Biochemist: The starting design is a 66-residue minibinder against a bacterial PadR family transcriptional regulator.

The target sequence is: MSVRDALTGVLTLGPTYGHQLLFELHTRLPHRAVVNPGQVYATLNRVRASGGIIDGGVTETNLPLYKLTSDGQRDAHAWLRGETPIDVGDWTEVFDVVLLAFTLPHVSVEDTCYGLSEQLKTWSTVATSGDEDRHPLIATGRARHAAALQLWLDDVAHESAGPTRVTWGFNEQRPGRGRRPNLVK

The binder starts as: ETYSKDEMKELVKEFMEKSEDYDFTEDEFKKFAQFLFDPPDDDDDDVKFGEDQVEDMADYFLYLFQ

Folding the sequences together gives this model.
């Protein structure tokens, strides 16, 4: 779920191919360094099948380009604004949207933080089925998590207006195509 | 049309074997396929791939050998 949103989030920069998307994901989301490359390709195929992306032509080297549809654009921007529901109890999912938004020149990180703060309010009061979520240690754990996350969102929003925010488009300085293996000689 | 993990592995291998741009051993392809298709955690049971992704995946093999 969150990897799908991150891939379509990167595609708000414009059309690109799968290899580039994997590179962008790893460079923008360091907590995702172990993302399975095959999962990326399979996720792109699922998003295309559901109407989120469409064929955007080919590169000069004949690699297929993926392009967001109008629905894909709307969904990706909603996610980047913190409006798409995520598991705010999972730092990995929070990092996905916040770190990606922090690198994108067209995204308001203040909007991202506001949207996530609204989700956090709902999350801290949601009842689940059964009695396990009423346990006092679970309740205090959730309260502490929510307090820490809100403080961090306040810090991120503040930092986003300062000189520490660095944004970029598609990485034009990535390593060139890999060398062929030296199998015989 | 969509392909399973095992089917896609064979399609990528066939593409690479037919192209003069690729020169690899069975062991190198096996390691590449494990890296590419061996998910550390995957919530989807039956992942599917498109035929048009074969060349992009083969290009990724060249990228990994820098």
């Amino acid at each position: 779920m969150s990897v799908r949103d991150a891939l379509t989030g990167v595609l708000t920069l414009g059309p690109t191919y799968g290899h580039q998307l994997l590179f962008e994901l790893h460079t923008r989301l360091p907590h995702r360094a172990v993302v399975n490359p095959g999962q990326v390709y399979a996720t792109l195929n699922r998003v295309r099948a559901s109407g989120g992306i469409i064929d955007g032509g080919v590169t000069e080297t004949n690699l297929p380009l993926y392009k967001l549809t109008s629905d894909g654009q709307r969904d990706a921007h909603a996610w980047l604004r913190g409006e798409t529901p995520i598991d705010v109890g999972d730092w990995t999912e929070v990092f996905d949207v916040v770190l990606l938004a922090f690198t994108l020149p067209h995204v308001s990180v203040e909007d991202t933080c506001y949207g996530l703060s609204e989700q956090l309010k709902t999350w801290s009061t949601v009842a689940t089925s059964g009695d396990e979520d009423r346990h006092p240690l679970i309740a205090t754990g959730r309260a502490r998590h929510a307090a820490a996350l809100q403080l961090w969102l306040d810090d991120v929003a503040h930092e986003s207006a300062g000189p520490t925010r660095v944004t970029w488009g598609f990485n034009e300085q990535r390593p060139g195509r890999g060398r062929r293996p030296n199998l015989v000689k | 049309e969509t392909y399973s993990k095992d089917e896609m592995k064979e399609l990528v291998k066939e593409f690479m074997e037919k192209s003069e741009d690729y020169d690899f051993t069975e062991d190198e392809f096996k390691k590449f396929a494990q890296f590419l298709f061996d998910p550390p955690d995957d919530d989807d049971d039956d992942v599917k791939f498109g035929e048009d992704q074969v060349e992009d995946m083969a290009d990724y093999f060249l990228y990994l050998f820098q």

How does it sit on the target?

Structural biologist: Every structure and outcome here is a computer prediction, not a measurement. The binder's third helix supplies much of the interface. Its Gln53, Asp56 and Met57 gather around target Tyr41, its Asp52 forms a salt bridge with target Arg48, and its Tyr60 lies against target His19, Leu22 and Pro37. From the second helix, binder Phe35 and Leu36 also meet that proline, while Phe49, in a binder loop, covers target Gly38, Tyr41 and Ala42. This design is our first template, meaning the best so far, on which each step is built.

Biochemist: What does the replacement D38L do?

Structural biologist: It scores far below the template. Binder Asp38, in a loop, has a backbone hydrogen bond with target Asn36, and the leucine variant cannot be placed reliably. Leucine has the same backbone groups, so that contact alone doesn't explain the drop. Perhaps aspartate helps shape the loop.

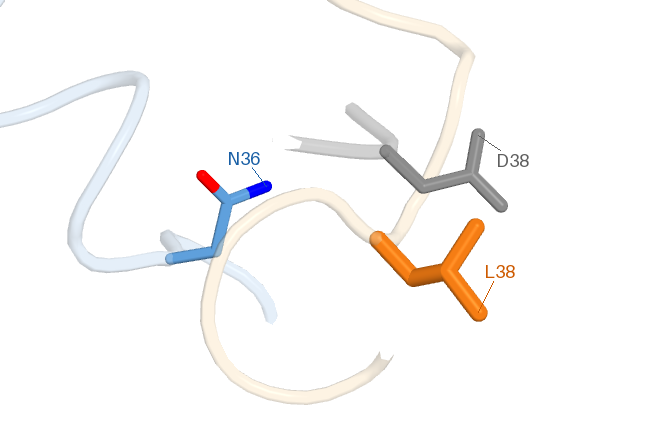
D38L beside target Asn36, with the old side chain in gray, the new one in orange and the target in blue. Here and below, any dashes link polar atoms that lie close in one sampled model; a bond that most other predictions lack is treated as absent in the text.

Biochemist: What about D52M, in the third helix?

Structural biologist: That also scores far below the template. Binder Asp52 pairs with target Arg48, though it sits near the like charge of target Asp55. With methionine, the binder's position is uncertain. A neutral side chain removes both attraction and repulsion, so I infer that the attraction matters more.

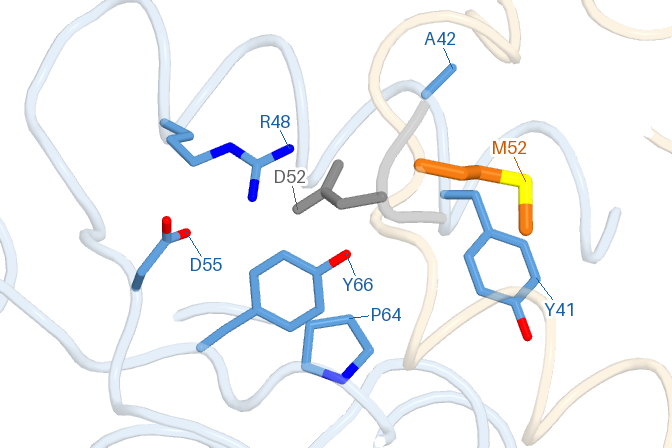
D52M laid onto the earlier design's pose, near target Arg48, Asp55, Pro64 and Tyr66.

Biochemist: How do E20D, E28P and K48N fare together?

Structural biologist: They score far below the template, with no dependable arrangement of the complex. Beforehand, binder Glu20 has a backbone hydrogen bond with target Arg180, binder Lys48 grazes target Ala42 and Asn45, and binder Glu28 makes no lasting contact. Proline could disturb the second helix, where Glu28 sits, but the replacements can't be judged separately.

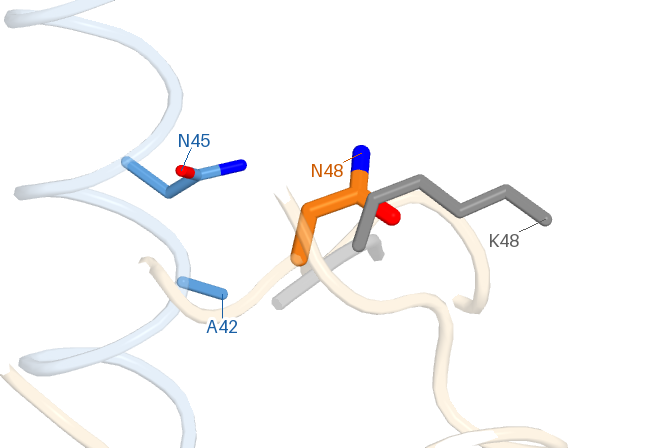
K48N laid onto the earlier design's pose, with target Ala42 and Asn45.

Biochemist: And F49V, in the loop before the third helix?

Structural biologist: Valine scores far below the template. The ring of binder Phe49 spreads across target Gly38, Tyr41 and Ala42, whereas the variant finds no convincing fit. Glycine and alanine leave a shallow patch on the target helix, and a short, branched side chain probably cannot cover it.

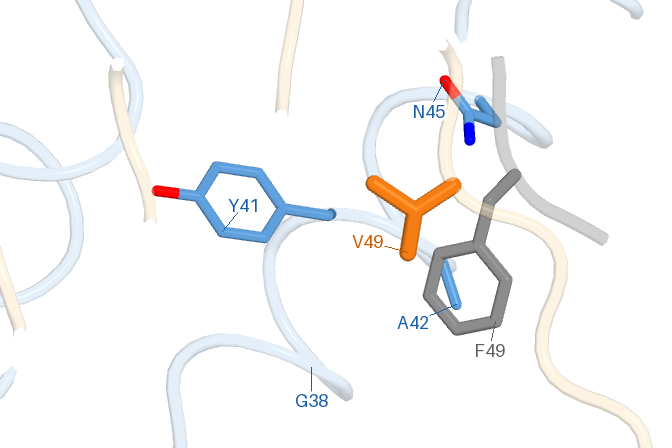
F49V with target Gly38, Tyr41, Ala42 and Asn45.

Biochemist: The next step combines F15Y, P39A and K48R. What happens?

Structural biologist: It scores above the template and takes its place, so all three carry forward. Binder position 15, in the first helix, has no regular contact either way. In the binder's loop, Ala39 rests on target Asn36 as proline did, and the new arginine skims target Ala42 and Asn45 as lysine did. These contacts don't explain the gain or show which replacement is responsible.

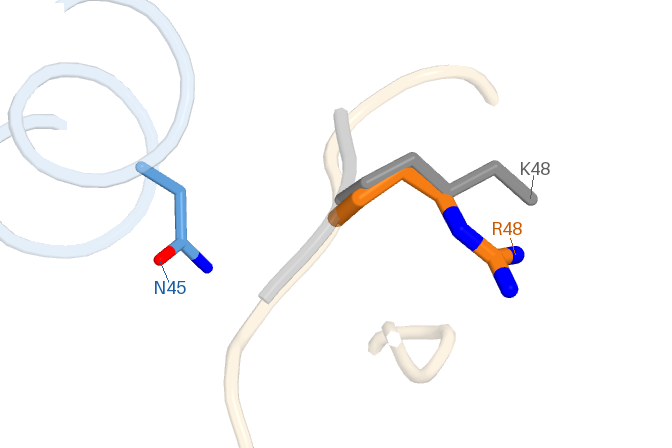
K48R in the binder, next to target Asn45.

Biochemist: What comes of Q53E with Y63H?

Structural biologist: The pair scores far below the new template. Binder Gln53 lies against target Tyr41 and hydrogen bonds to its backbone and to target Tyr66, while binder Tyr63 touches target His19 and Pro175. The variant has no trustworthy placement. Glutamine's amide can donate hydrogen bonds and a charged glutamate cannot, which is a plausible cause, though the histidine may contribute.

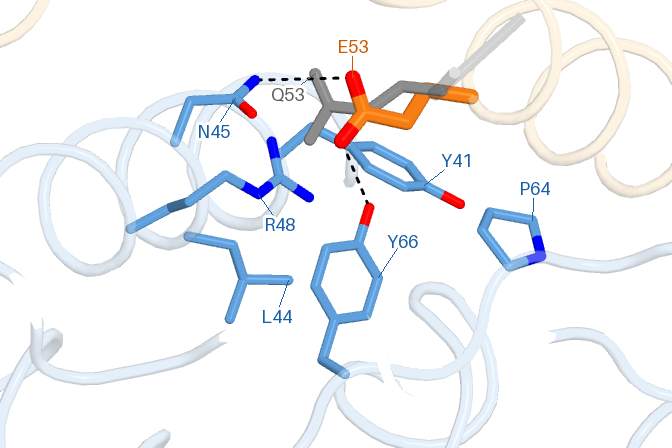
Q53E among target Tyr41, Leu44, Asn45, Arg48 and Tyr66.

Biochemist: Back at binder position 49, how does F49Y do?

Structural biologist: It scores below the template. Tyrosine keeps the ring's contacts with target Gly38, Tyr41 and Ala42, and adds a hydrogen bond to the backbone of that glycine. The contacts give no clear reason for a loss. Possibly the new bond fails to repay the cost of taking the hydroxyl out of water.

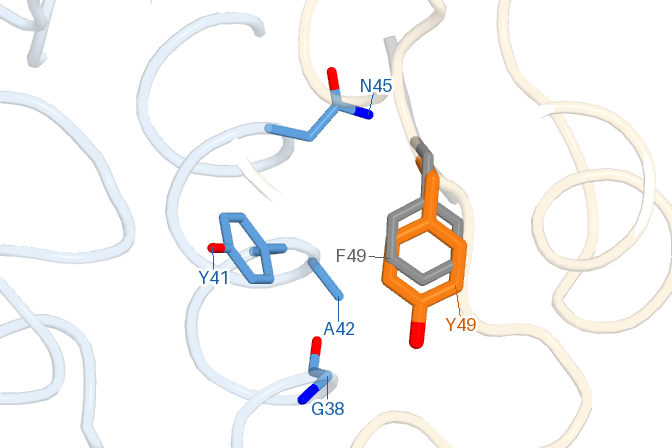
F49Y with target Gly38, Tyr41, Ala42 and Asn45.

Biochemist: What about D59E and L62W, both in the third helix?

Structural biologist: Together they score above the template, and both are kept. Binder Asp59 has a hydrogen bond to target His19, a salt bridge with target Arg174 and contact with target Leu63, of which Glu59 retains only the last. Binder Leu62 leans on target Arg177, while Trp62 lies against target Arg179 and Arg180. A broad indole ring suits arginine side chains and may outweigh the lost polar contacts, but neither replacement is seen alone.

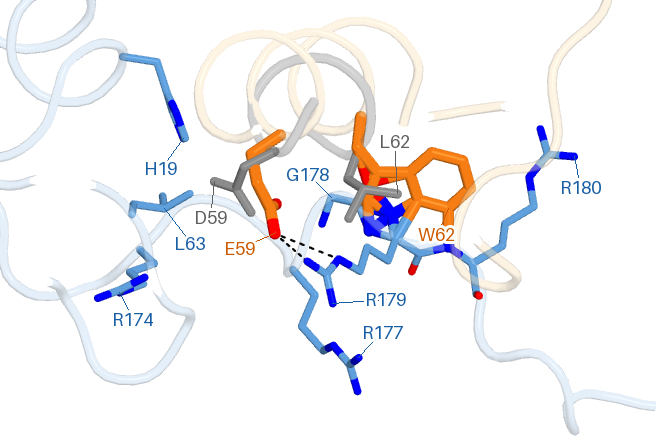
D59E and L62W with target His19, Leu63, Arg174, Arg177, Arg179 and Arg180.

Biochemist: And D56E with Y60M, in the same helix?

Structural biologist: This variant scores below the template. Binder Asp56 hydrogen bonds to the backbone of target Gly18 and His19, and to the side chains of target His19 and Tyr41. Glu56 loses the bond to the histidine side chain but reaches target Tyr17 and Leu63. Binder Met60 keeps the tyrosine's contacts with target His19 and Pro37 but misses target Leu22. Contacts shift elsewhere too, so the cause is hard to assign from this step.

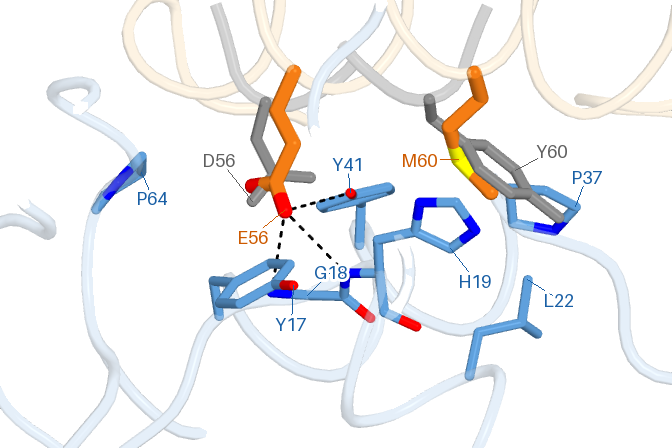
D56E and Y60M with target Tyr17, Gly18, His19, Leu22, Pro37 and Tyr41.

Biochemist: Where does D52Y with L64G land?

Structural biologist: It scores below the template. Binder Tyr52 trades the salt bridge with target Arg48 for packing against that arginine and target Pro64 and Tyr66, and the binder shifts on the target. As with methionine, losing the charge may hurt. Binder position 64 has no persistent contact before or after, but glycine there could loosen the third helix.

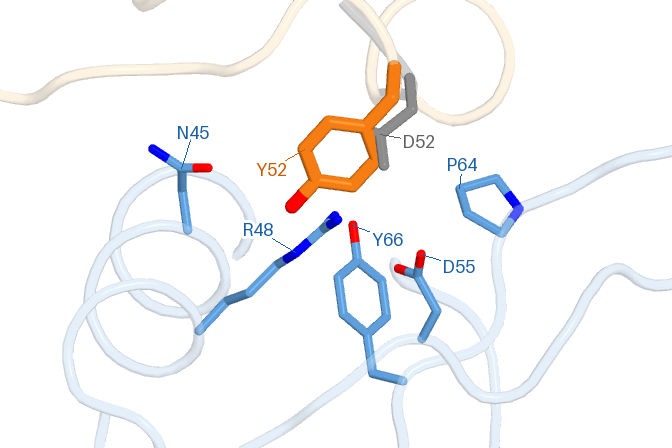
D52Y near target Asn45, Arg48, Asp55, Pro64 and Tyr66.

Biochemist: What happens when Q53E comes with Y63V?

Structural biologist: The result scores far below the template. Binder Gln53 starts with its bonds to target Tyr41 and Tyr66, and binder Tyr63 with a contact to target Pro175; afterwards, the complex is too uncertain to read. Both Glu53 variants fall a long way, which casts suspicion on the glutamate, but both also remove Tyr63.

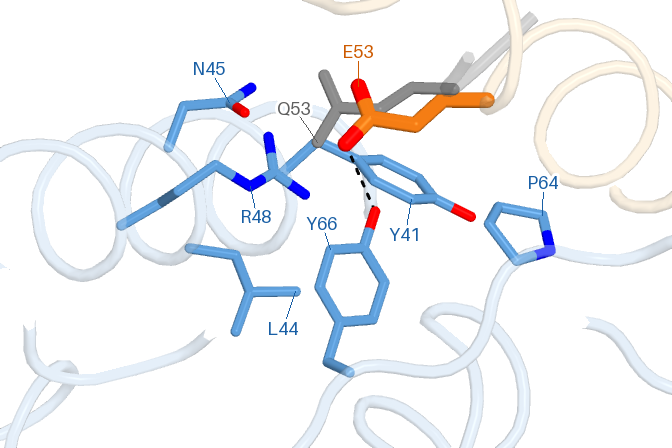
Q53E with target Tyr41, Asn45, Pro64 and Tyr66.

Biochemist: And D56E by itself?

Structural biologist: It scores about level with the template, which keeps Asp56. Glutamate again reaches target Tyr17 and Leu63 while preserving the bonds to target Tyr41 and the backbone of target Gly18 and His19. Those last residues begin a helix, where free backbone NH groups welcome a carboxylate, so either acid seems to serve. This points to Y60M as the likely liability in the earlier pair.

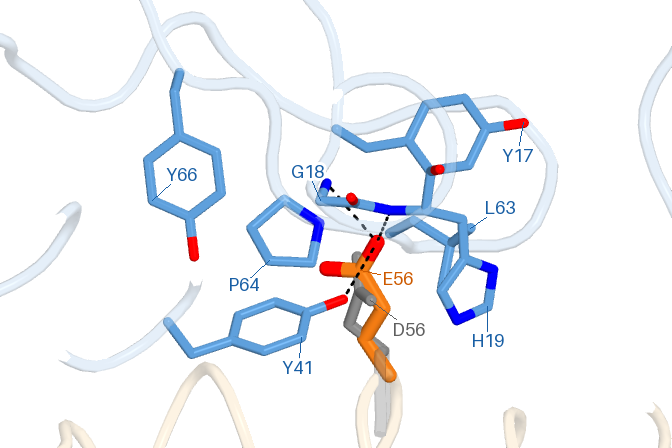
D56E with target Tyr17, Gly18, His19, Tyr41 and Leu63.

Biochemist: How does L36F fare, in the second helix?

Structural biologist: Phenylalanine scores below the template. Binder Leu36 nestles against target Pro37 and Tyr41, with a main-chain hydrogen bond to target Gly38. Phe36 keeps these and also presses on the glycine, while binder Asp56 loses its bond to the side chain of target His19. The bulkier ring may unsettle the nearby fit.

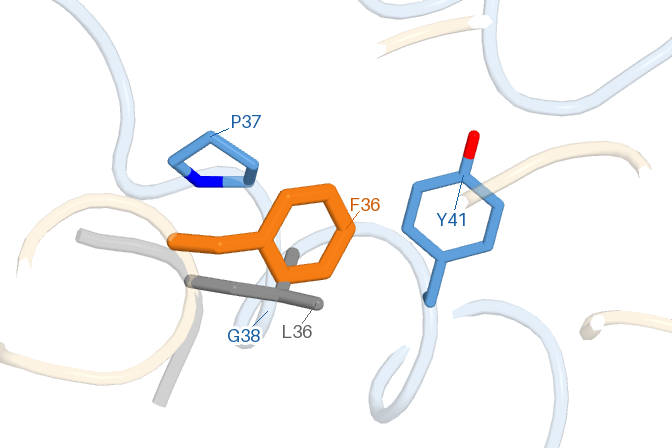
L36F with target Pro37, Gly38 and Tyr41.

Biochemist: What if L36F is joined by D41E?

Structural biologist: That scores below the template as well. Binder Phe36 makes the same contacts as in the previous step, and binder position 41, in the loop, has no consistent partner with either acid. The phenylalanine is the likelier cause, given its result alone.

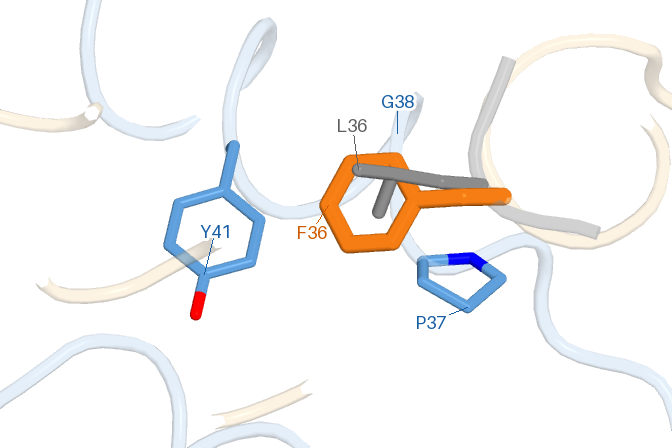
L36F beside target Pro37, Gly38 and Tyr41.

Biochemist: What does V47A do in that loop?

Structural biologist: It scores above the template and is carried forward. Binder Val47 only brushes target Ala42, and alanine lightly touches target Ala42 and Arg46. The larger changes are nearby: binder Asp44 gains a salt bridge with target Arg46, and target Asn45 gains a backbone hydrogen bond with binder Arg48 and a hydrogen bond with binder Gln53. The smaller side chain may let the loop settle closer.

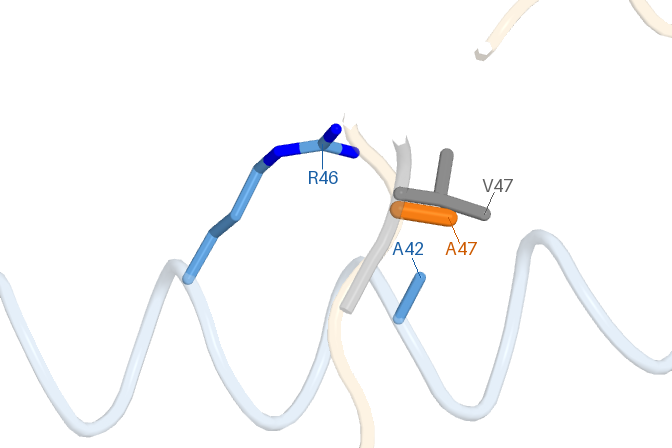
V47A with target Ala42 and Arg46.

Biochemist: And E20P?

Structural biologist: It scores roughly the same as the template, so Glu20 stays. In this template, that binder loop position has no sustained contact with the target, and proline adds none. The loop apparently tolerates a stiffer residue.

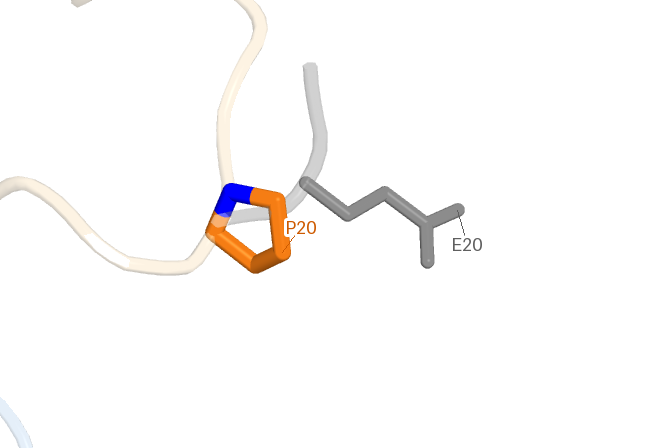
E20P, with no target residue near enough to be drawn.

Biochemist: Which design comes out best overall?

Structural biologist: The one carrying F15Y, P39A, V47A, K48R, D59E and L62W. It scores far above the starting design, and its interface is predicted with confidence.

Its sequence is: ETYSKDEMKELVKEYMEKSEDYDFTEDEFKKFAQFLFDAPDDDDDDARFGEDQVEDMAEYFWYLFQ

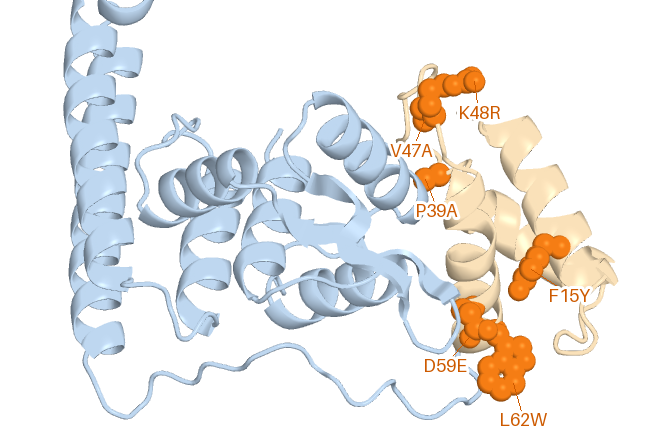
The whole final complex, with the target in pale blue, the binder in pale orange and the side chains that differ from the start as orange spheres.

Biochemist: So what does this target want from a binder?

Structural biologist: The predictions favor an interface centred on target Tyr41. On the binder, that means moderate hydrophobic bulk at Leu36, a plain aromatic ring at Phe49 and probably an amide at Gln53, with Met57 alongside. They favor an acid at binder position 52, facing target Arg48, and either acid at 56, facing the start of the helix at target Gly18 and His19. Binder Phe35 and Tyr60 cover target Pro37, and the tyrosine also reaches target Leu22.

At the edges, they favor a small residue at binder position 47, with the surrounding loop engaging target Asn45 and Arg46. Binder Glu59 and Trp62 are favored as a pair, and in the final model both meet target Arg177, by a salt bridge and by packing respectively.

The binder replacements to avoid, going by the predictions, are leucine at 38, methionine at 52, valine or tyrosine at 49 and phenylalanine at 36. Glutamate at 53, tyrosine at 52 and methionine at 60 are suspect too, though seen only in combinations. Extra contacts in the centre do not by themselves improve predicted binding, so side chains there should match the size and polarity of the patch they cover.